# Shaping a minibinder for a Saprospira CoA-binding domain protein

A tyrosine, with its broad ring and polar tip, sits on a helix of the target, a CoA-binding domain-containing protein from Saprospira. The site around it mixes charged residues with nonpolar ones, and a 78-residue minibinder is designed to cover it. None of these binders has been made or tested, and all structures and binding effects are predictions.

Target sequence: MSTLIIGASSKPDRYAYEAARRLLAIGETVYPLGYRAGKTAGELDILTSIPADLAVDSITLYLRPELQEEYFEQIVALAPKRIIFNPGTENPAFQQRLQAALPQAEIMAACTLVLINLDQY

Starting binder: SEEAEVERLVKEAKREVAESGADIGMSDEELVRFLASMVRYMKRKFPDSSNREIFKLALKVAVDIFKGMDEVLRKYRQ

The predicted pose of the binder on its target:
């Protein structure tokens, strides 16, 4: 399975950093996308743009609501099976628009680290 | 109430993290938000579990996550 992290961080005290680590540990292919280049989960390079031919099963957001709008069209184009809004990223209006554009997607508010810990990722 | 449950969970999680020697530098607001989200999710997934069972599971999961983050922070600071 594969996951795009939107809002990846090179800072090990961030949930997104730990999420990348734990996703790799369970065998997930991880594409960390962030504003700044760097390394996450040890040695994994942070992407600063979405590659043209990327296909992912899940998108997990670690972006504040006010930063999410610029990603709408790209998320719709990726058409993942699942989109996860982590604590502090919930955005009901944006989530409703995504659901309308992606009727088959599972769009949920949940903590990715909790899902992994409970074997529900 | 859910607020009371989350407040107890915050206090217990802080105590267990401190007893382990871990420090992840999280604000109280961030911790409350994280733990409240966790409890809501667990109640949805385990509707037959008692509040006591949900509290115990949430505490275990939170402590595991925070210890993992602290282990990375210690390595990062070398």
């Amino acid at each position: 399975m594969s996951t795009l992290i939107i809002g990846a961080s090179s800072k090990p005290d961030r949930y997104a950093y730990e999420a990348a680590r734990r996703l790799l540990a369970i065998g997930e292919t991880v594409y960390p996308l962030g504003y700044r280049a760097g390394k996450t989960a040890g040695e994994l390079d942070i992407l600063t743009s979405i590659p043209a031919d990327l296909a992912v099963d899940s998108i997990t957001l670690y972006l504040r609501p006010e930063l999410q709008e610029e990603y709408f069209e790209q998320i719709v184009a990726l058409a993942p099976k699942r989109i996860i809004f982590n604590p502090g990223t919930e955005n009901p209006a944006f989530q409703q628009r995504l659901q309308a554009a992606l009727p088959q997607a599972e769009i949920m508010a949940a903590c990715t680290l909790v899902l992994i810990n409970l074997d529900q990722y | 109430s859910e607020e009371a449950e989350v407040e107890r969970l915050v206090k217990e999680a802080k105590r267990e993290v401190a007893e382990s020697g871990a420090d992840i530098g999280m604000s109280d607001e961030e911790l409350v938000r994280f733990l409240a989200s966790m409890v809501r999710y667990m109640k949805r997934k385990f509707p037959d579990s008692s509040n006591r069972e949900i509290f115990k599971l949430a505490l275990k999961v939170a402590v595991d996550i925070f210890k993992g983050m602290d282990e990375v922070l210690r390595k990062y600071r070398q």

The tyrosine is target Y15, initially touched by binder M26, F34 and M69. The binder's second helix also meets target P87 and the stretch from C111 to Q120, while its third runs from target L118 past R22 to P12. Each candidate carries replacements in the binder and is compared with the best design so far.

## R33K and F34Y

Q: Binder R33 rests on target P87, and F34 on target Y15, C111 and V114. What is the expected binding outcome of R33K with F34Y?

A: Probably diminished binding, so neither is kept. K33 finds no stable partner, and Y34 trades V114 for P87. Binder Y41 also loses target L118, and binder I65 loses V114. Looser nonpolar packing may be responsible, but the replacements cannot be judged separately here.

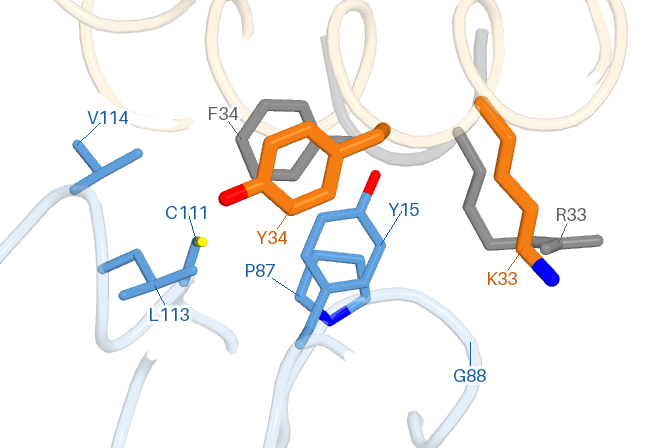
R33K and F34Y near target Y15, P87, C111 and V114, with old side chains gray, new ones orange and target residues blue. Throughout, dashed lines are the polar contacts of just the one model drawn; the text counts only contacts that most of the models share.

## Y41F

Q: Binder Y41 lies against target L115, L118 and Q120. Is Y41F expected to increase affinity?

A: No; a decrease is expected, and Y41 stays. F41 touches target A110, V114, L115 and L118 but leaves Q120, while binder R33 loses P87 and F34 loses V114. Removing the hydroxyl may shift the ring and disturb nearby packing in this design.

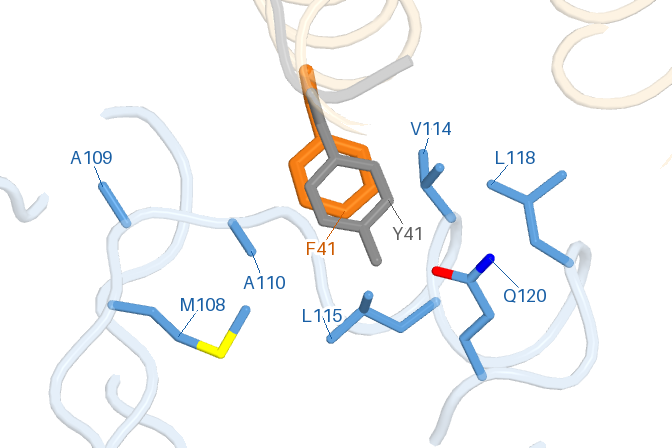
Y41F among target A110, V114, L115, L118 and Q120.

## V61L

Q: Binder V61 contacts target V114 and N117. How is V61L predicted to alter recognition of the target?

A: Predicted recognition worsens greatly, and V61 stays. No reliable bound arrangement emerges, so there are no contacts to interpret. The longer leucine may be hard to accommodate with these particular neighbours.

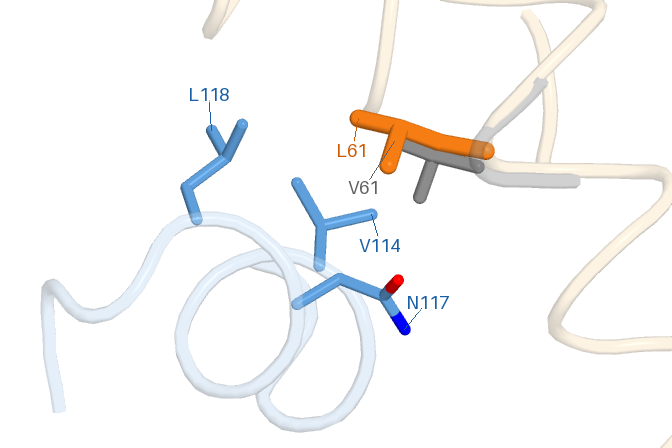
V61L beside target V114, N117 and L118.

## I65V

Q: Binder I65 sits against target L113 and V114. What is the expected binding outcome of I65V?

A: Probably diminished binding, so I65 remains. Valine, a methyl group smaller, reaches L113 but not V114. That lost packing plausibly matters here, even though binder M69 picks up target D13.

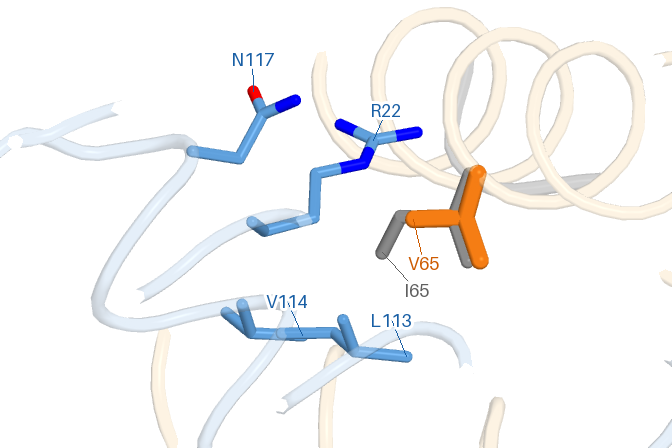
I65V near target R22, L113, V114 and N117.

## K45R and V61A

Q: Binder K45 touches target Q120, and V61 touches target V114 and N117. Is K45R with V61A expected to increase affinity?

A: No; a large decrease is expected, and both are dropped. The binder's placement becomes too uncertain to assign contacts. Alanine could leave a gap beside V114, though this candidate does not isolate its effect.

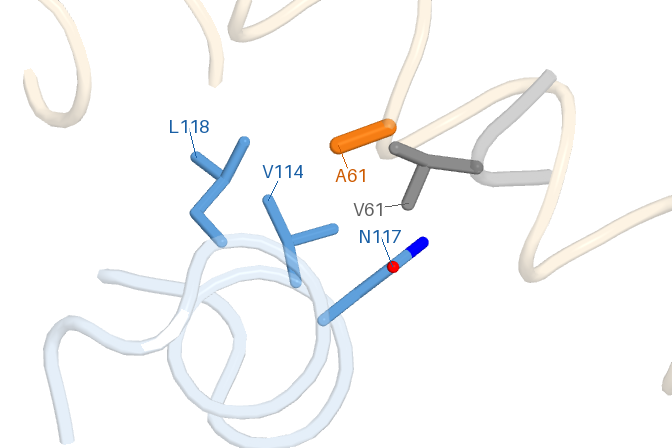
V61A beside target V114, N117 and L118.

## M38Y

Q: Binder M38, in the second helix, leans on target V114. How is M38Y predicted to alter recognition?

A: Recognition is predicted to worsen sharply, and the replacement is discarded. The model gives no dependable complex. A rigid aromatic ring may be too bulky for a space that flexible methionine can fit.

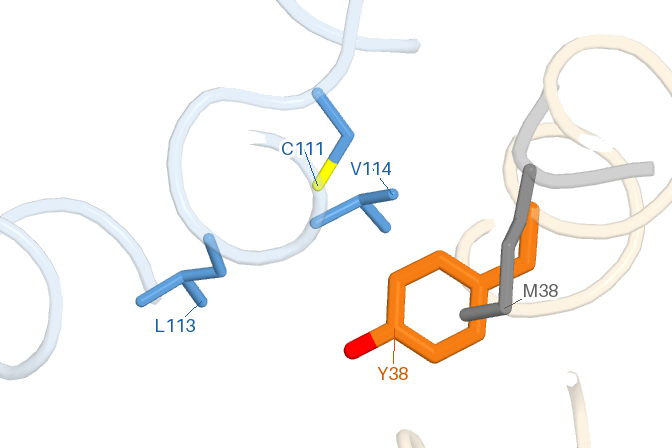
M38Y near target C111, L113 and V114.

## V72I

Q: Binder V72, in the third helix, meets target Y17 and R21. What is the expected binding outcome of V72I?

A: Probably diminished binding, so isoleucine is not adopted. I72 keeps only R21, while binder R33 loses target P87 and F34 loses target V114. Extra nonpolar bulk may sit poorly on this polar surface and nudge the whole binder.

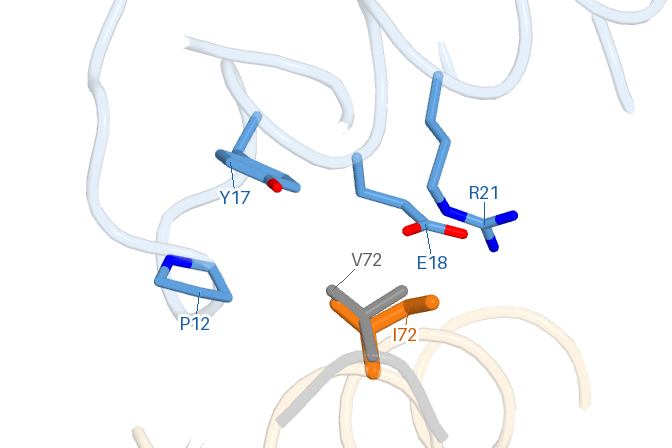
V72I near target P12, Y17, E18 and R21.

## F34Y

Q: Binder F34 contacts target Y15, C111 and V114. Is F34Y alone expected to increase affinity?

A: No; a decrease is expected, and F34 stays. Y34 again trades V114 for P87, and binder I65 loses V114 too. These changes therefore do not require R33K, and the added hydroxyl seems ill suited to this largely nonpolar spot.

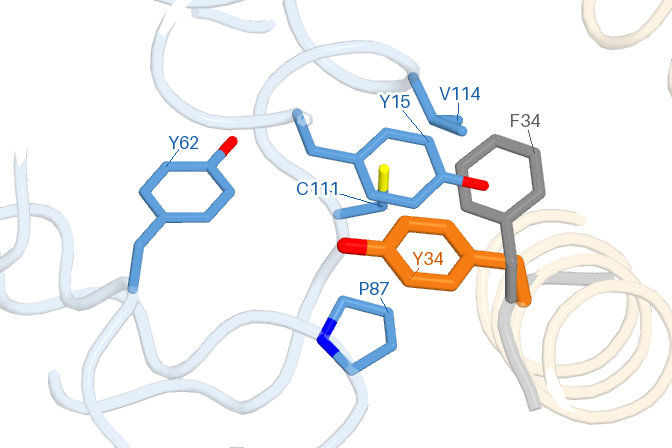
F34Y among target Y15, P87, C111 and V114.

## M38T and L73V

Q: Binder M38 touches target V114, and L73 touches target P12 and D13. How is M38T with L73V predicted to alter recognition?

A: Predicted recognition improves, and this candidate becomes the best design so far. T38 and V73 keep the same partners, while binder R33 loses target P87 and binder D64 loses a backbone hydrogen bond with target R22. The contacts do not explain the gain. Smaller side chains may seat more easily, but neither can be credited alone.

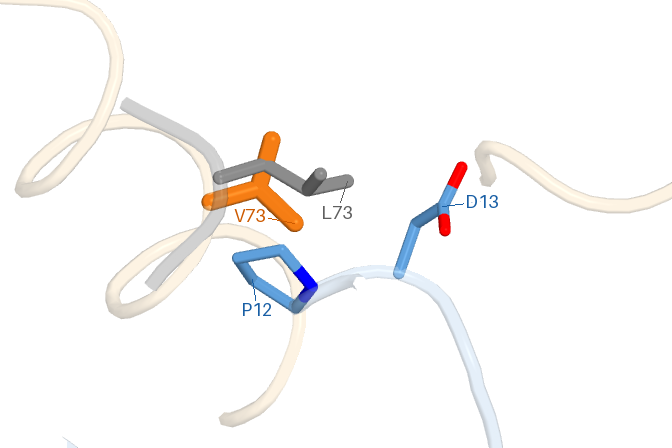
L73V beside target P12 and D13.

## F34M and S37H

Q: Binder F34 lies against target Y15, C111 and V114, and S37 against target P87. What is the expected binding outcome of F34M with S37H?

A: Probably diminished binding, so neither is carried forward. M34 exchanges V114 for P87. H37 keeps P87, reaches target A109 and hydrogen-bonds to target E90. Binder R33 regains P87, and Y41 and D64 gain hydrogen bonds with target Q120 and R22, but binder R44 loses one to the A109 backbone. The new contacts may not make up for losing the phenyl ring, although histidine could also be at fault.

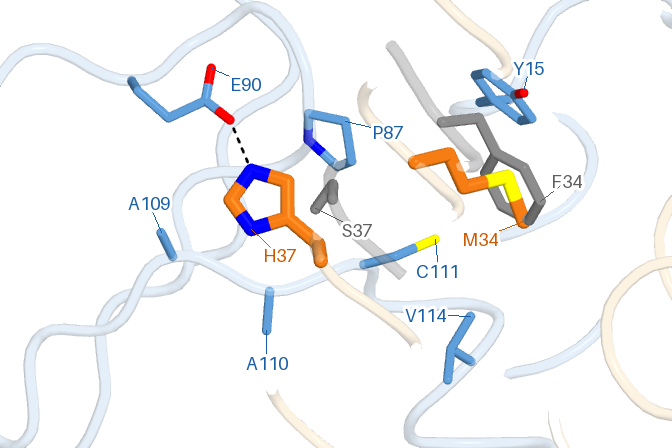
F34M and S37H near target Y15, P87, E90, A109, C111 and V114.

## V72T

Q: In the best design so far, binder V72 touches only target R21. Is V72T expected to increase affinity?

A: Yes, an increase is expected, and T72 is kept. It lies against target Y17 and R21 and hydrogen-bonds to E18 and R21. Binder Y76 gains target R21 and G42, and binder I65 gains target N117. Threonine matches valine's shape but offers a hydroxyl, which probably suits these charged neighbours better than isoleucine's extra carbon.

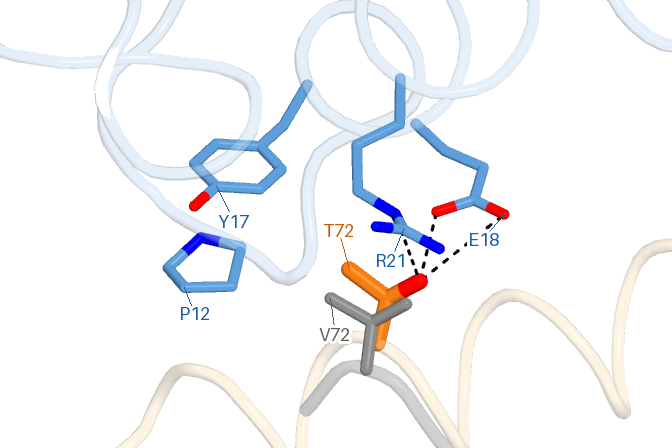
V72T near target P12, Y17, E18 and R21.

## K45R

Q: Binder K45 rests against target Q120. How is K45R alone predicted to alter recognition?

A: Predicted recognition is essentially unchanged, so K45 stays. R45 adds a hydrogen bond to Q120, while binder I65 loses target N117. A bond near the end of the target chain may be worth little. This result also points to V61A as the likelier cause of the earlier paired loss, though the surrounding design has changed.

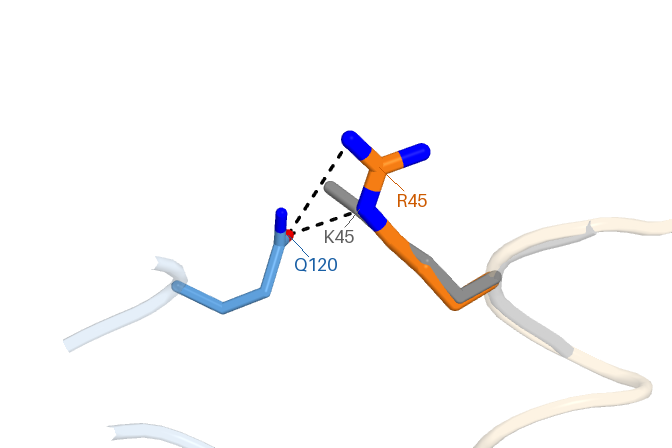
K45R beside target Q120.

## F66H

Q: Binder F66, in the third helix, only grazes target Y15. What is the expected binding outcome of F66H?

A: Probably improved binding, and H66 joins the best design so far. It both packs against Y15 and hydrogen-bonds to it. Binder E30 gains a salt bridge with target R14 and binder I65 a backbone hydrogen bond with target R22, although binder Y41 and M42 lose target L118. Histidine likely helps by combining a flat ring with nitrogens that can pair with tyrosine's hydroxyl.

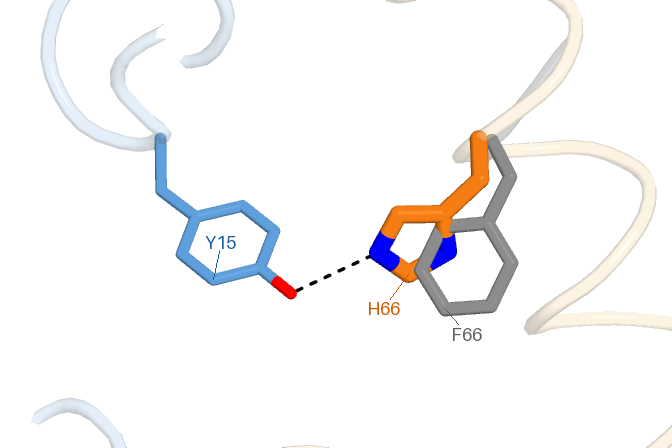
F66H beside target Y15.

## Y41F and V61L

Q: Binder Y41 now touches target A110 and L115 and hydrogen-bonds to Q120, while V61 contacts target V114 and N117. Is Y41F with V61L expected to increase affinity?

A: No; little change is expected, and neither is kept. F41 retains its packing without the hydrogen bond, and L61 moves from V114 to target L118, keeping N117. Binder M42 regains L118, and I65 loses its bond with target R22. Both replacements were unfavorable singly in the starting design, so their cost apparently depends on their surroundings.

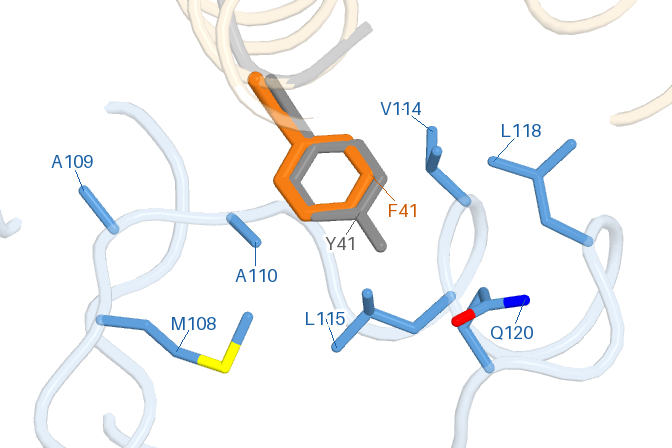
Y41F among target A110, V114, L115, L118 and Q120.

## Y41F and G68E

Q: Binder Y41 contacts target A110, L115 and Q120, while G68 lies at the fringe of target E18 and R22. How is Y41F with G68E predicted to alter recognition?

A: Predicted recognition stays about the same, and both are set aside. F41 again gives up Q120. E68 forms a salt bridge with R22 but approaches the similarly charged E18, and binder I65 loses target R22 and N117. Gains and losses may cancel.

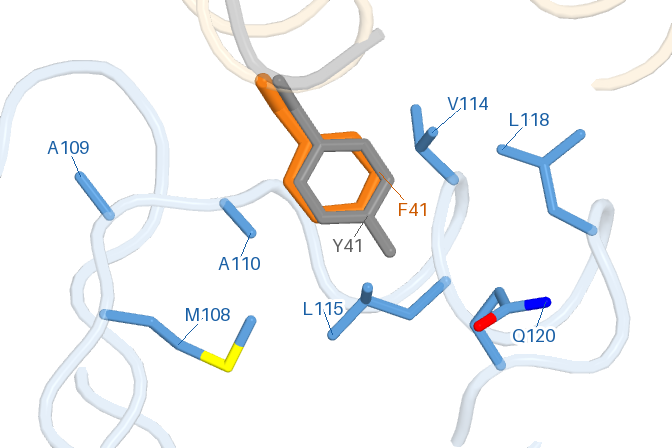
Y41F near target A110, L115 and Q120.

## I65V and V73I

Q: Binder I65 touches target L113, V114 and N117 and has a backbone hydrogen bond with R22, while V73 meets target P12 and D13. What is the expected binding outcome of I65V with V73I?

A: Probably unchanged binding, so I65 and V73 remain. V65 keeps only L113 and I73 only D13, while binder M42 regains target L118. The contacts do not explain why these losses are tolerated; the second replacement or the earlier changes may cushion I65V.

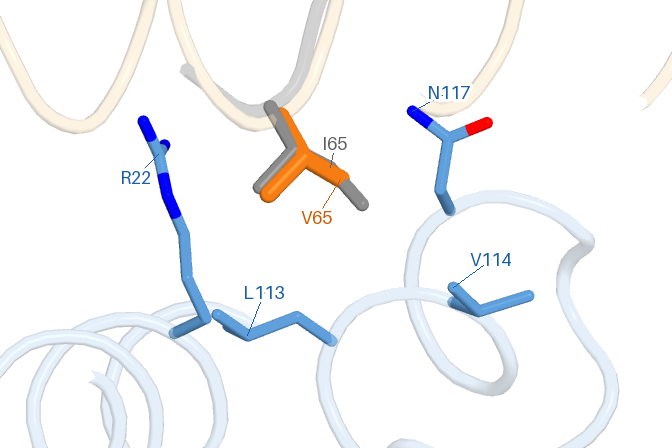
I65V near target R22, L113, V114 and N117.

## F34Y

Q: Binder F34 still contacts target Y15, C111 and V114. With T38, H66, T72 and V73 in place, is F34Y expected to increase affinity?

A: No; a decrease is expected, and F34 is retained. This time tyrosine keeps V114 but loses Y15 and C111. Like methionine, it seems unable to hold all of phenylalanine's partners at once.

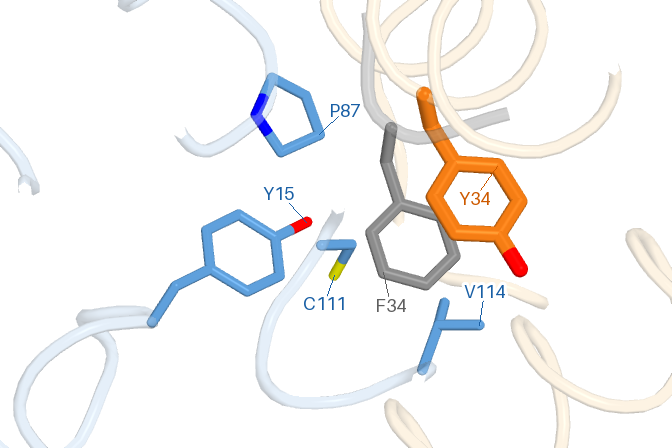
F34Y among target Y15, P87, C111 and V114.

## G68E

Q: Binder G68 makes only faint contact with target E18 and R22. How is G68E alone predicted to alter recognition?

A: Predicted recognition hardly changes, so G68 stays. E68 bridges to R22, but repulsion from E18 and the loss of binder I65's bond with R22 probably offset this. Since adding Y41F gave a similar result, the Y41 hydroxyl appears dispensable in this design.

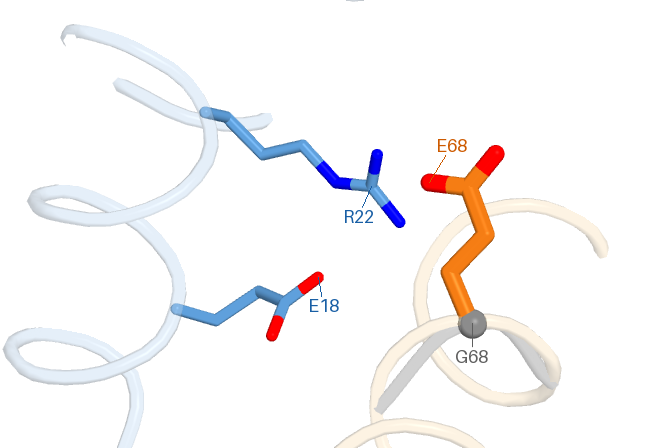
G68E near target E18 and R22.

## What this target wants from a binder

The best design overall carries M38T, F66H, V72T and L73V. It is predicted to bind far better than the starting design, with a confidently modelled interface.

Final binder: SEEAEVERLVKEAKREVAESGADIGMSDEELVRFLASTVRYMKRKFPDSSNREIFKLALKVAVDIHKGMDETVRKYRQ

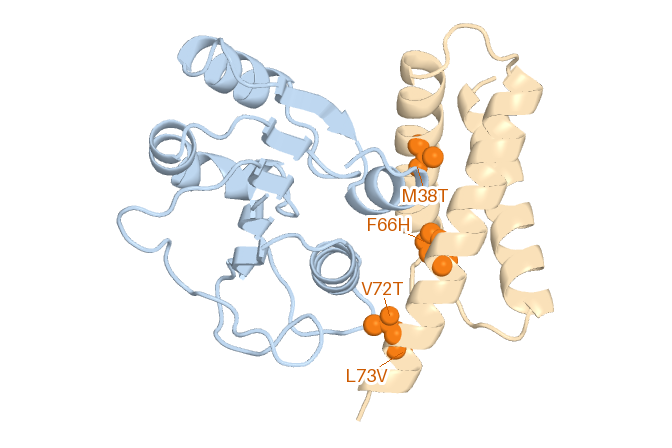
The whole final complex, with the target pale blue, the binder pale orange and side chains that differ from the start as orange spheres.

The predictions favor a nonpolar centre around target V114. Binder F34 links it to target Y15 and C111, with V61 and I65 alongside. Compact side chains suit binder positions 38 and 73, though T38 and V73 were only assessed together. An aromatic ring at binder position 41 covers target A110 and L115.

Toward the polar side of the site, the predictions favor modestly sized hydrogen-bonding groups: binder H66 for target Y15, and binder T72 for target E18 and R21. Binder M26 and M69 further enclose Y15, and Y76 covers target P12 and Y17, though these positions were not varied.

The modelled results argue against tyrosine at binder positions 34 and 38, isoleucine at 72 and probably alanine at 61. Y41F, V61L and I65V depend on context and bring no predicted gain. Neither does the extra hydrogen bond from binder R45, or the salt bridge from binder E68, which places like charges side by side.